User: The target is a nuclear transport factor 2 family protein from Runella: MNTTKNIQLVQNNYTAFGKGDMDTFFGNLSDNFVWEALYPEMVPYGGMYQGKQQVGTMLQSMGSNLDIRMFSPEEFFVNQNKVVVIGQETATVKNTGKTYHQRWVHIWEVDENNKLTRITSYNDTDAIKEAFFK

The starting nanobody, numbered sequentially like the target, is: QVQLQESGGGLVQPGGSLRLSCAASGSSIIGSNLGWYRQPPGKQREWVATISKDGRPDYADSVKGRFAISRDNAKNTVYLQMNDLKPEDTAVYYCNAFRRLLNSWGQGTQVTVSS

Predicted starting complex, target first:
């Protein structure tokens, strides 16, 4: 696999999402794409999402719950078909009015057809849990 | 594209005060969430304070009650008033502007709290 192209695909997908270019964002995903979202159990958009329709539902749930104050993908590492991204986020939980800050890790997987097949999102579960409690 | 420049850092004794400024140029800060982050020596950058596009501030627990963030949209500037400074506040302080998943970062200003 071309490791440079794998990083560029992941970077382009963050950029597409940020610009609201959802056609590009979903077009970069395989039909069997999986989002494993590792959040505390009270977070309504945590869990496993399979396929583009479920990912869309997950993103809508996240948008209805969070006011994102800062989201910054910062360090990119690649090994074969996996791209590991370390970044930061500051967000306010709309229902509680509480703001959390975290460092996060996303692990993306890429197939031989330059499609993203998986994201696993790791979070600071204690910081987020505190923000979701009233 | 907004460009950010911090100023107001320096050496101060414990218990002292400093006011940091972050001047924006190139575009307006109206519509942006603004924030201050800091990187202590040998540590990762950590959140200090944010102020929303609507002017609502939020603070990390470690600075709550001692620091105050404000914005002046007319002057295109964000401020951090730091009172009752402690040695653990020693860090490079960075200003951030965030809008639609796009970040602008300043180059940082050093704050050193030492006797």
């Amino acid at each position: 696999m071309n490791t440079t192209k794998n990083i560029q695909l992941v970077q382009n997908n963050y950029t597409a999402f940020g610009k609201g270019d959802m056609d590009t964002f979903f077009g970069n995903l395989s039909d069997n794409f999986v989002w494993e979202a590792l959040y505390p159990e009270m977070v309504p958009y945590g869990g496993m999402y399979q396929g583009k329709q479920q990912v869309g539902t997950m993103l809508q749930s996240m948008g209805s719950n969070l006011d994102i104050r800062m989201f910054s993908p910062e360090e990119f590492f690649v090994n074969q078909n996996k791209v590991v991204v370390i970044g930061q986020e500051t967000a306010t939980v709309k229902n509680t009015g509480k703001t959390y800050h975290q460092r996060w890790v996303h692990i993306w997987e890429v197939d031989e057809n330059n499609k993203l097949t998986r994201i696993t999102s790791y979070n600071d579960t204690d910081a987020i849990k505190e923000a979701f409690f009233k | 594209q907004v460009q950010l420049q911090e100023s107001g850092g320096g050496l101060v004794q414990p218990g002292g005060s400093l006011r940091l400024s972050c001047a924006a140029s190139g575009s307006s800060i109206i519509g942006s969430n603004l924030g201050w982050y800091r990187q202590p020596p040998g540590k990762q950058r950590e959140w200090v304070a944010t102020i929303s596009k609507d002017g609502r501030p939020d603070y990390a627990d470690s600075v709550k009650g001692r620091f105050a963030i404000s914005r002046d949209n007319a002057k295109n500037t964000v401020y951090l008033q730091m009172n009752d400074l402690k040695p653990e506040d020693t860090a490079v302080y960075y200003c951030n502007a965030f809008r639609r998943l796009l970040n602008s970062w300043g180059q940082g200003t050093q704050v050193t709290v030492s006797s």

Expert: All structures and binding effects discussed here come from computation, not measurement.

User: What does R100L, in the binder's CDR3 loop, do in the first trial?

Expert: Predicted binding is essentially unchanged. Arginine and leucine both only graze the target's G18 and K19, which may be why the charge matters little. The binder's N33 gains a hydrogen bond to the target's I68 backbone, but the starting design remains the template, the best design so far.

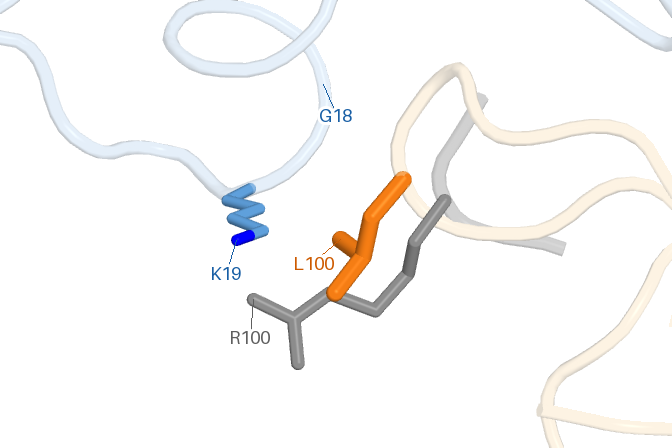
R100L is shown near target G18 and K19, with the old side chain gray, the new one orange and target residues blue. Dashes in these pictures mark polar contacts in a single prediction; the text follows the consensus of the predictions, so the two can differ.

User: What about P57A in CDR2 together with L101F in CDR3?

Expert: The pair is predicted to strengthen binding, and both mutations enter the template. L101 rests against the target's F17 and G18, while the larger phenylalanine also reaches I68 and F71. Covering more of this hydrophobic patch may help. Position 57 makes no lasting contact either way, but removing proline could relax CDR2, so neither mutation can take sole credit.

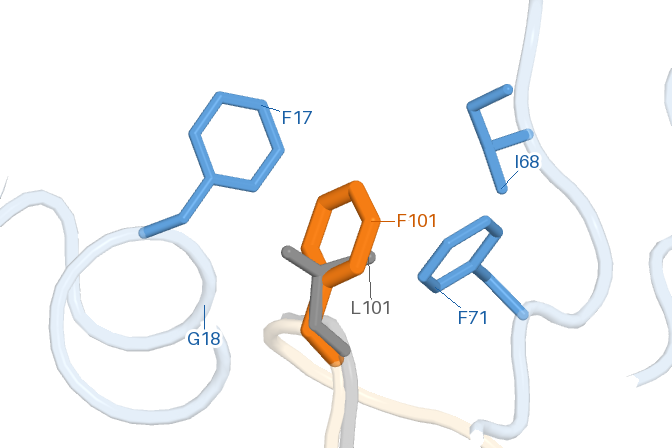
L101F is shown with target F17, G18, I68 and F71.

User: How do R100Y and N103R fare in CDR3?

Expert: Predicted binding is sharply reduced, so the template stays. In the template, R100 only brushes the target's G18, while N103 hydrogen-bonds to the target's F71 backbone and lies against S72. The variant cannot be placed reliably, leaving its contacts unknown. A long arginine may fit poorly where asparagine meets that backbone, though the tyrosine could contribute.

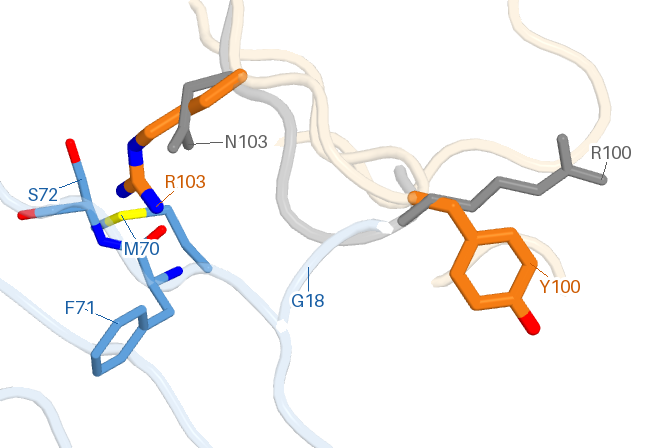
R100Y and N103R are overlaid on the template's pose near target G18, M70, F71 and S72.

User: And R100G with F101L, which restores the leucine?

Expert: Predicted binding is about the same, and the template keeps R100 and F101. Leucine touches the target's F17, G18 and I68 but misses F71, while glycine stays peripheral. The binder's L102 now meets target G18, and its R45 gains a backbone hydrogen bond with target R103, possibly offsetting the loss.

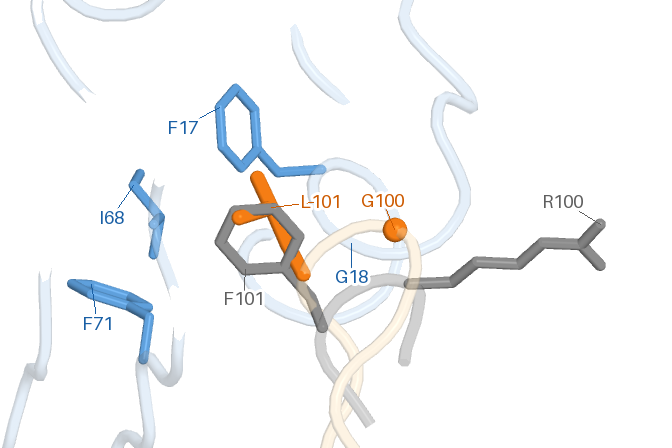
F101L and R100G are shown with target F17, G18, I68 and F71.

User: What happens with F101Y and N103D?

Expert: They are predicted to weaken binding and are dropped. D103 keeps asparagine's contacts with the target's F71 backbone and S72, but Y101 loses target G18. Among other shifts, the binder's Y37 leaves target H101. A new hydroxyl or charge may be costly to bury, although this trial cannot separate the two.

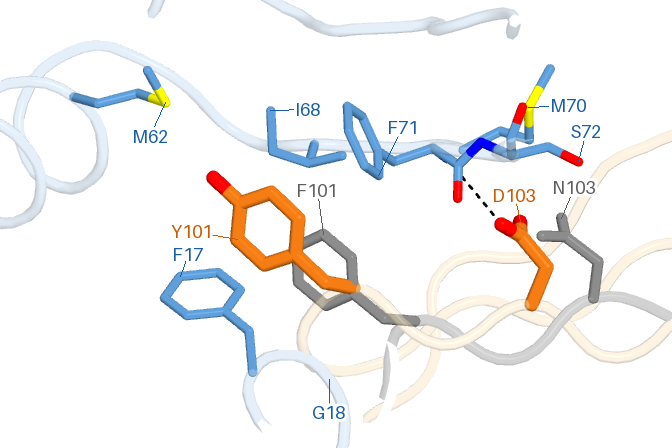
F101Y and N103D appear among target F17, G18, I68, F71 and S72.

User: Suppose S52R in CDR2 is combined with R100S and F101H?

Expert: Predicted binding is reduced, leaving the template as it is. R52 presses a positive charge against the target's R69, which serine only skims, and the binder's D58 loses its salt bridge to that arginine. The new histidine touches target G18 and K19 but gives up F17, I68 and F71, while S100 remains marginal. Both repulsion and lost hydrophobic contact are plausible causes.

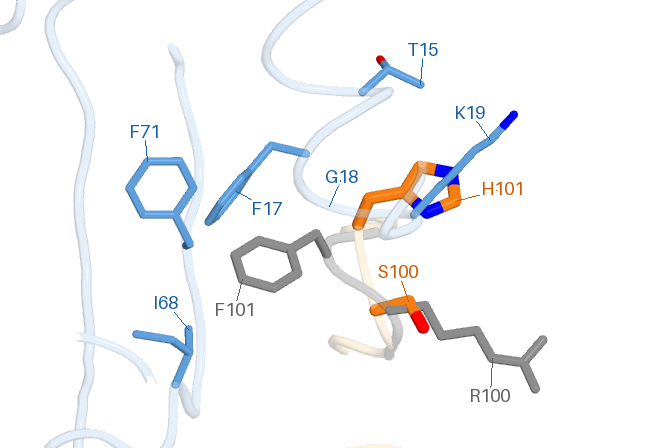
F101H and R100S are shown with target F17, G18, K19, I68 and F71.

User: What does D58Y in CDR2 do alone?

Expert: It is predicted to diminish binding greatly, so D58 stays. Aspartate forms a salt bridge with the target's R69 and a hydrogen bond to T99. Tyrosine lies against target T92 and T99 but makes neither bond, and the binder's R56 loses its hydrogen bond to the target's G97 backbone. Added bulk seems a poor substitute for these polar interactions.

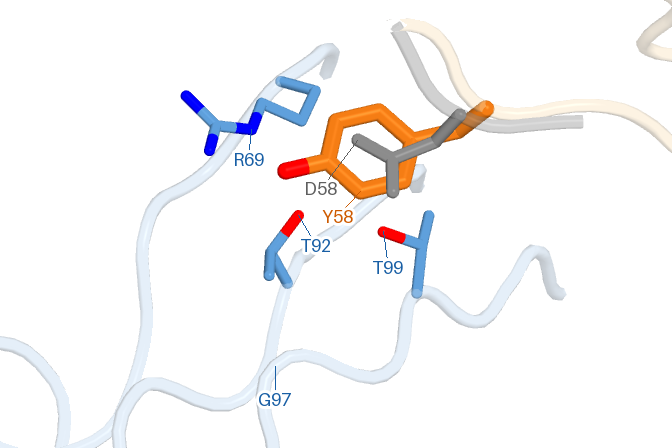
D58Y is shown with target R69, T92, G97 and T99.

User: How about the neighboring CDR3 mutations F98N, R99V and R100L?

Expert: Predicted binding is improved, and all three join the template. F98 lies along the target strand from I68 to F71; asparagine keeps contact with R69 and M70 and adds a hydrogen bond to the F71 backbone. V99 and L100 touch only lightly around target G18, where the arginines also do little. Elsewhere, the binder's N33 gains a hydrogen bond to target D67. The new bonds or the lower positive charge could help, but no mutation is isolated here.

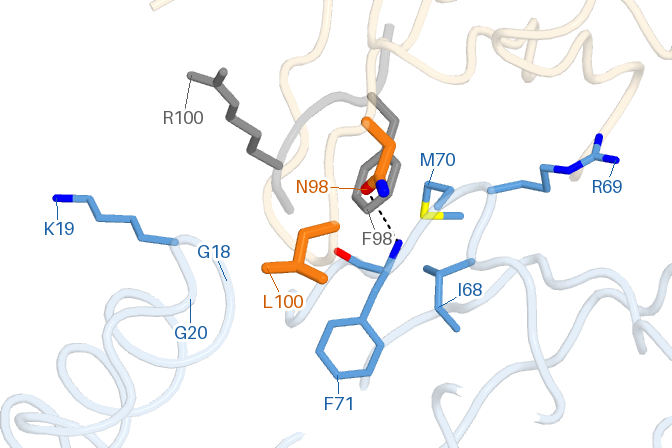
F98N and R100L appear beside target G18 to G20 and I68 to F71.

User: What does N103S do?

Expert: This mutation is predicted to boost binding greatly, and it is carried forward. Serine keeps the hydrogen bond to the target's F71 backbone but gives up contact with S72, which the binder's framework W105 now meets. L100 also settles against target K19. The shorter side chain may let its neighbors approach while still satisfying the backbone.

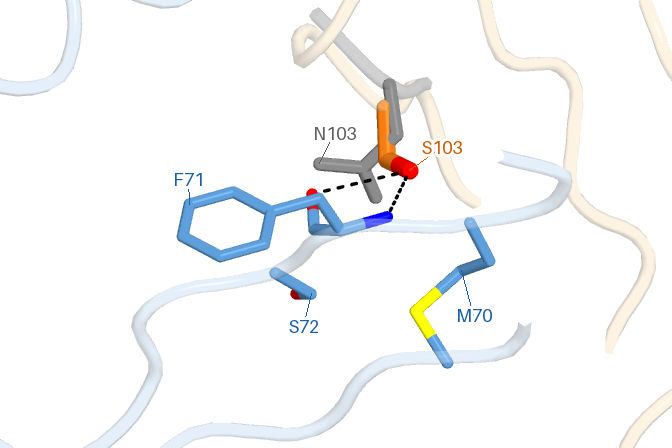
N103S is shown with target M70, F71 and S72.

User: What follows from N33E in CDR1, plus N98E and S103Y?

Expert: Predicted binding is severely reduced, and none is kept. In the template, N33 hydrogen-bonds to the target's D67 and I68 backbone, while N98 and S103 bond to its F71 backbone. No trustworthy pose emerges for the variant, so repulsion between glutamate and target D67, or crowding by tyrosine, is only conjecture.

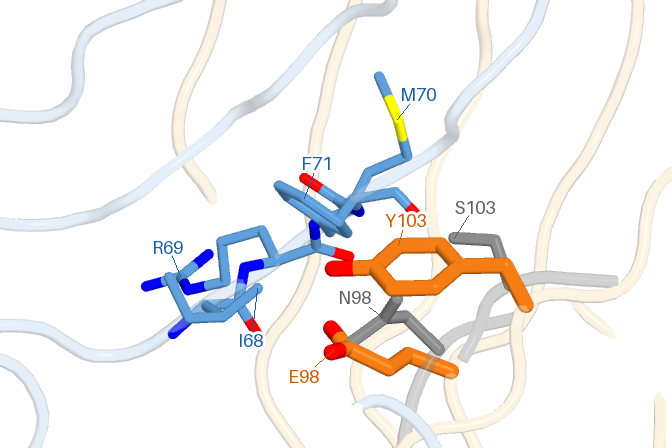
N98E and S103Y are overlaid on the template's pose beside target I68, R69, M70 and F71.

User: And R56K in CDR2?

Expert: It leaves predicted binding effectively unchanged, so R56 stays. Lysine loses some packing against the target's G97 but keeps the hydrogen bond to its backbone. Like arginine, it puts a positive charge near target R69, so the chemistry is much the same.

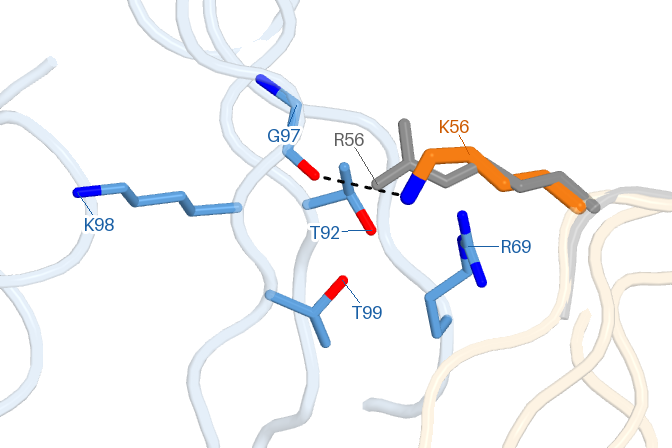
R56K is shown with target R69, T92, G97, K98 and T99.

User: What about N98D, L100R and F101M?

Expert: Together they are predicted to diminish binding, and the template holds. D98 retains asparagine's contacts, R100 touches target G18 instead of K19, and M101 loses target M62 and the backbone bond with G18. The binder's N33 also loses its bond to target D67, and its N96 leaves target M70. These scattered losses may add up.

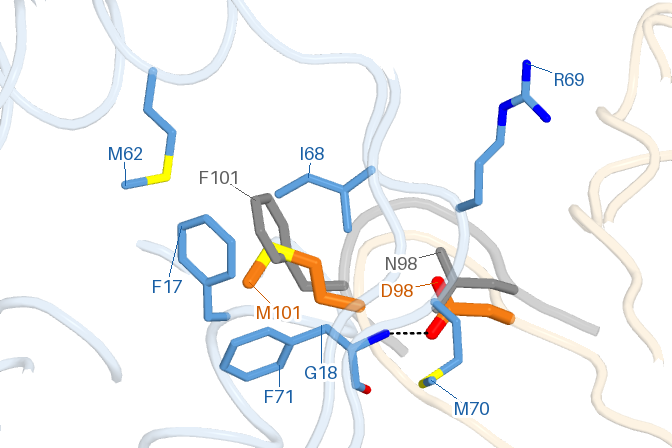
F101M and N98D appear with target F17, G18, M62 and I68 to F71.

User: How does R56W turn out?

Expert: Predicted binding stays about level, and the mutation is not adopted. Tryptophan rests on the target's G97 without arginine's hydrogen bond. It removes a positive charge near target R69, but the binder's D58 also loses its salt bridge there, so gains and losses may cancel.

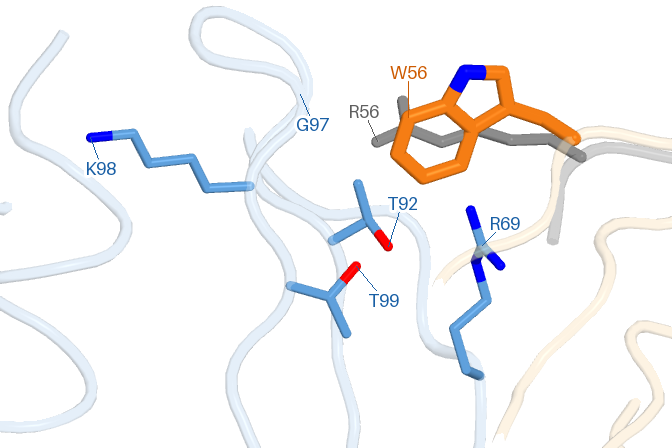
R56W is shown with target R69, T92, G97, K98 and T99.

User: What if F101Y is paired with S103I?

Expert: The pair is predicted to weaken binding substantially and is discarded. Isoleucine contacts the target's M70 and S72 but has no hydroxyl to bond with the F71 backbone. Y101 keeps most of phenylalanine's contacts, apart from target M62. The drop is larger than with F101Y and N103D, which points toward the lost hydrogen bond, although the templates differ.

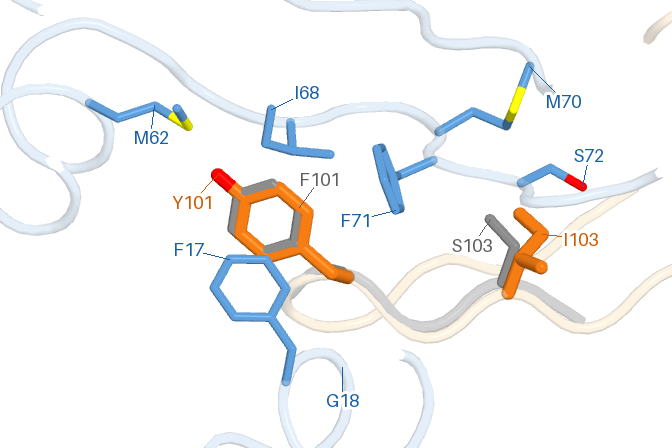
F101Y and S103I appear among target F17, M62, M70, F71 and S72.

User: And I51V in CDR2?

Expert: There is no real change in predicted binding, so I51 remains. Both residues only skim the target's R69, and trimming a methyl group appears to matter little there.

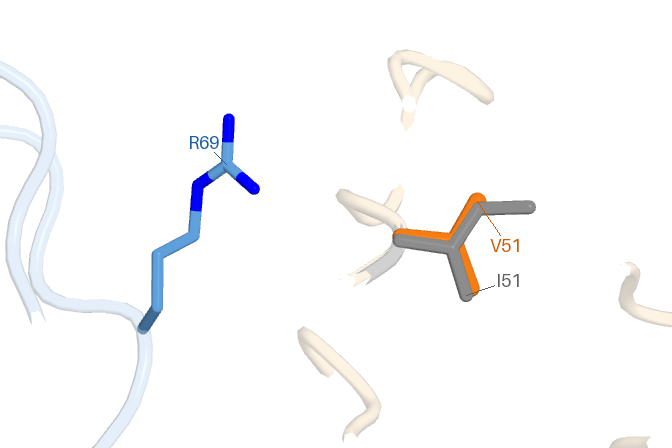
I51V is shown with target R69.

User: What comes of I51S, L100D and F101Y?

Expert: Predicted binding is reduced, so the template is retained. S51 has no stable contact, D100 leaves the target's K19, and Y101 loses target M62 and the G18 backbone bond. Target R69 also loses its bonds to the binder's T50 and D58. A polar residue at 51 might unsettle CDR2, but the other mutations could share the blame.

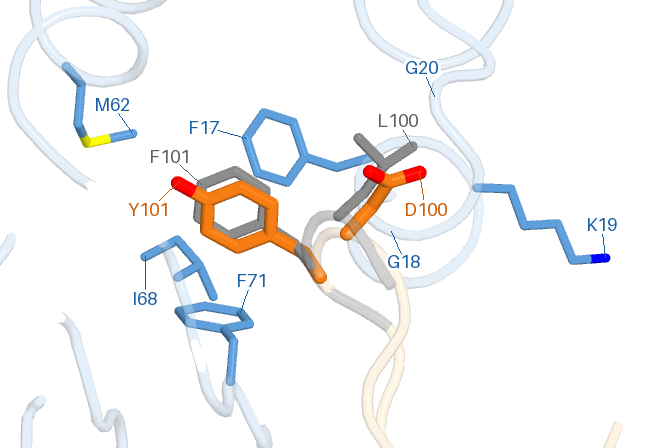
F101Y and L100D are shown with target F17 to G20, M62, I68 and F71.

User: What does F101S do by itself?

Expert: Predicted binding is roughly unchanged, and F101 stays. Serine loses the target's M62 and I68 but still touches F17 and F71 and keeps the backbone bond with G18. The binder's N98 gains a hydrogen bond to the target's I68 backbone, perhaps compensating. The aromatic ring therefore seems dispensable in this template.

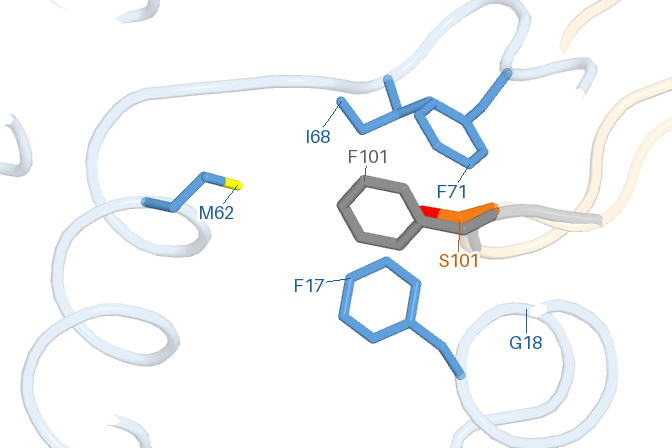
F101S is shown with target F17, G18, M62, I68 and F71.

User: How about S52K and D58N in CDR2, with L102I in CDR3?

Expert: They are predicted to weaken binding drastically and are not kept. In the template, S52 sits near the target's R69, D58 pairs with that arginine, and L102 touches target G18. The variant's placement is too uncertain to give contacts. Adding a positive charge while removing a negative one beside R69 is a plausible cause, though L102I cannot be excluded.

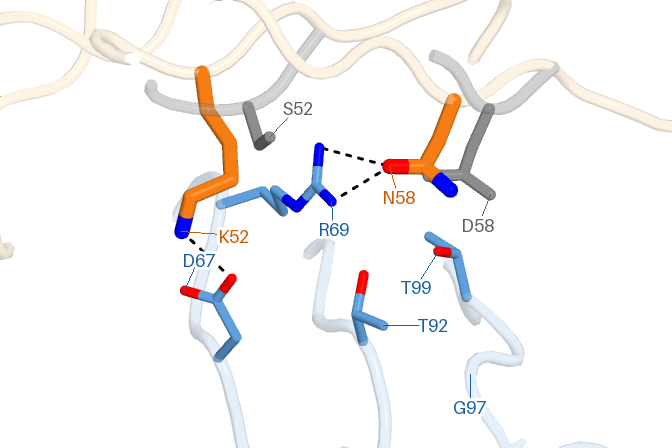
D58N and S52K are shown with target D67, R69, T92, G97 and T99.

User: Which design is best overall?

Expert: It carries P57A, F98N, R99V, R100L, L101F and N103S. Its predicted binding is greatly improved over the start, and its interface is modelled with confidence.

Its sequence is: QVQLQESGGGLVQPGGSLRLSCAASGSSIIGSNLGWYRQPPGKQREWVATISKDGRADYADSVKGRFAISRDNAKNTVYLQMNDLKPEDTAVYYCNANVLFLSSWGQGTQVTVSS

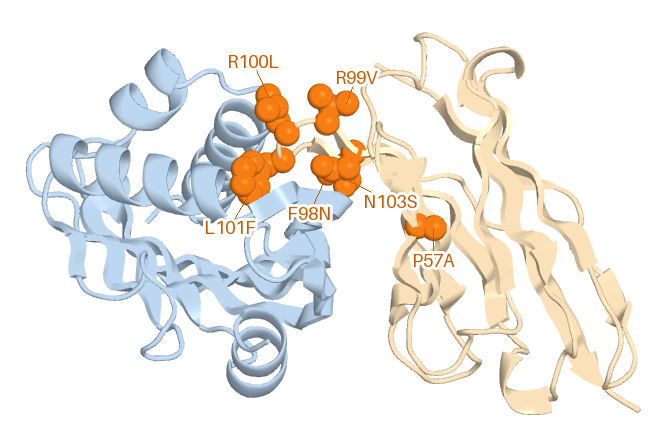
The whole complex shows the target in pale blue and the binder in pale orange, with side chains that differ from the start as orange spheres.

User: What does this target want from a binder?

Expert: The predictions favor compact polar side chains along the target's D67 to S72 strand: binder N33, N98 and especially S103, whose benefit is seen in isolation. Every variant with arginine, tyrosine or isoleucine at 103 fares far worse, though always alongside other mutations. They also favor aspartate at binder position 58, facing target R69, and suggest avoiding a positive charge at nearby position 52.

Binder position 101 covers the target's hydrophobic patch around F17 and F71. Phenylalanine suits it, yet serine is tolerated, while tyrosine, histidine and methionine appear only in losing combinations. Binder positions 56 and 100 accept some variety.

The framework supplies further modelled contacts that no trial tests directly: aromatic Y37 and W47 against target T90 and H101, W105 against target M70 and S72, and R45 paired with target E74. On that base, the predictions most clearly favor keeping D58 and placing a small hydrogen-bonding side chain at binder position 103.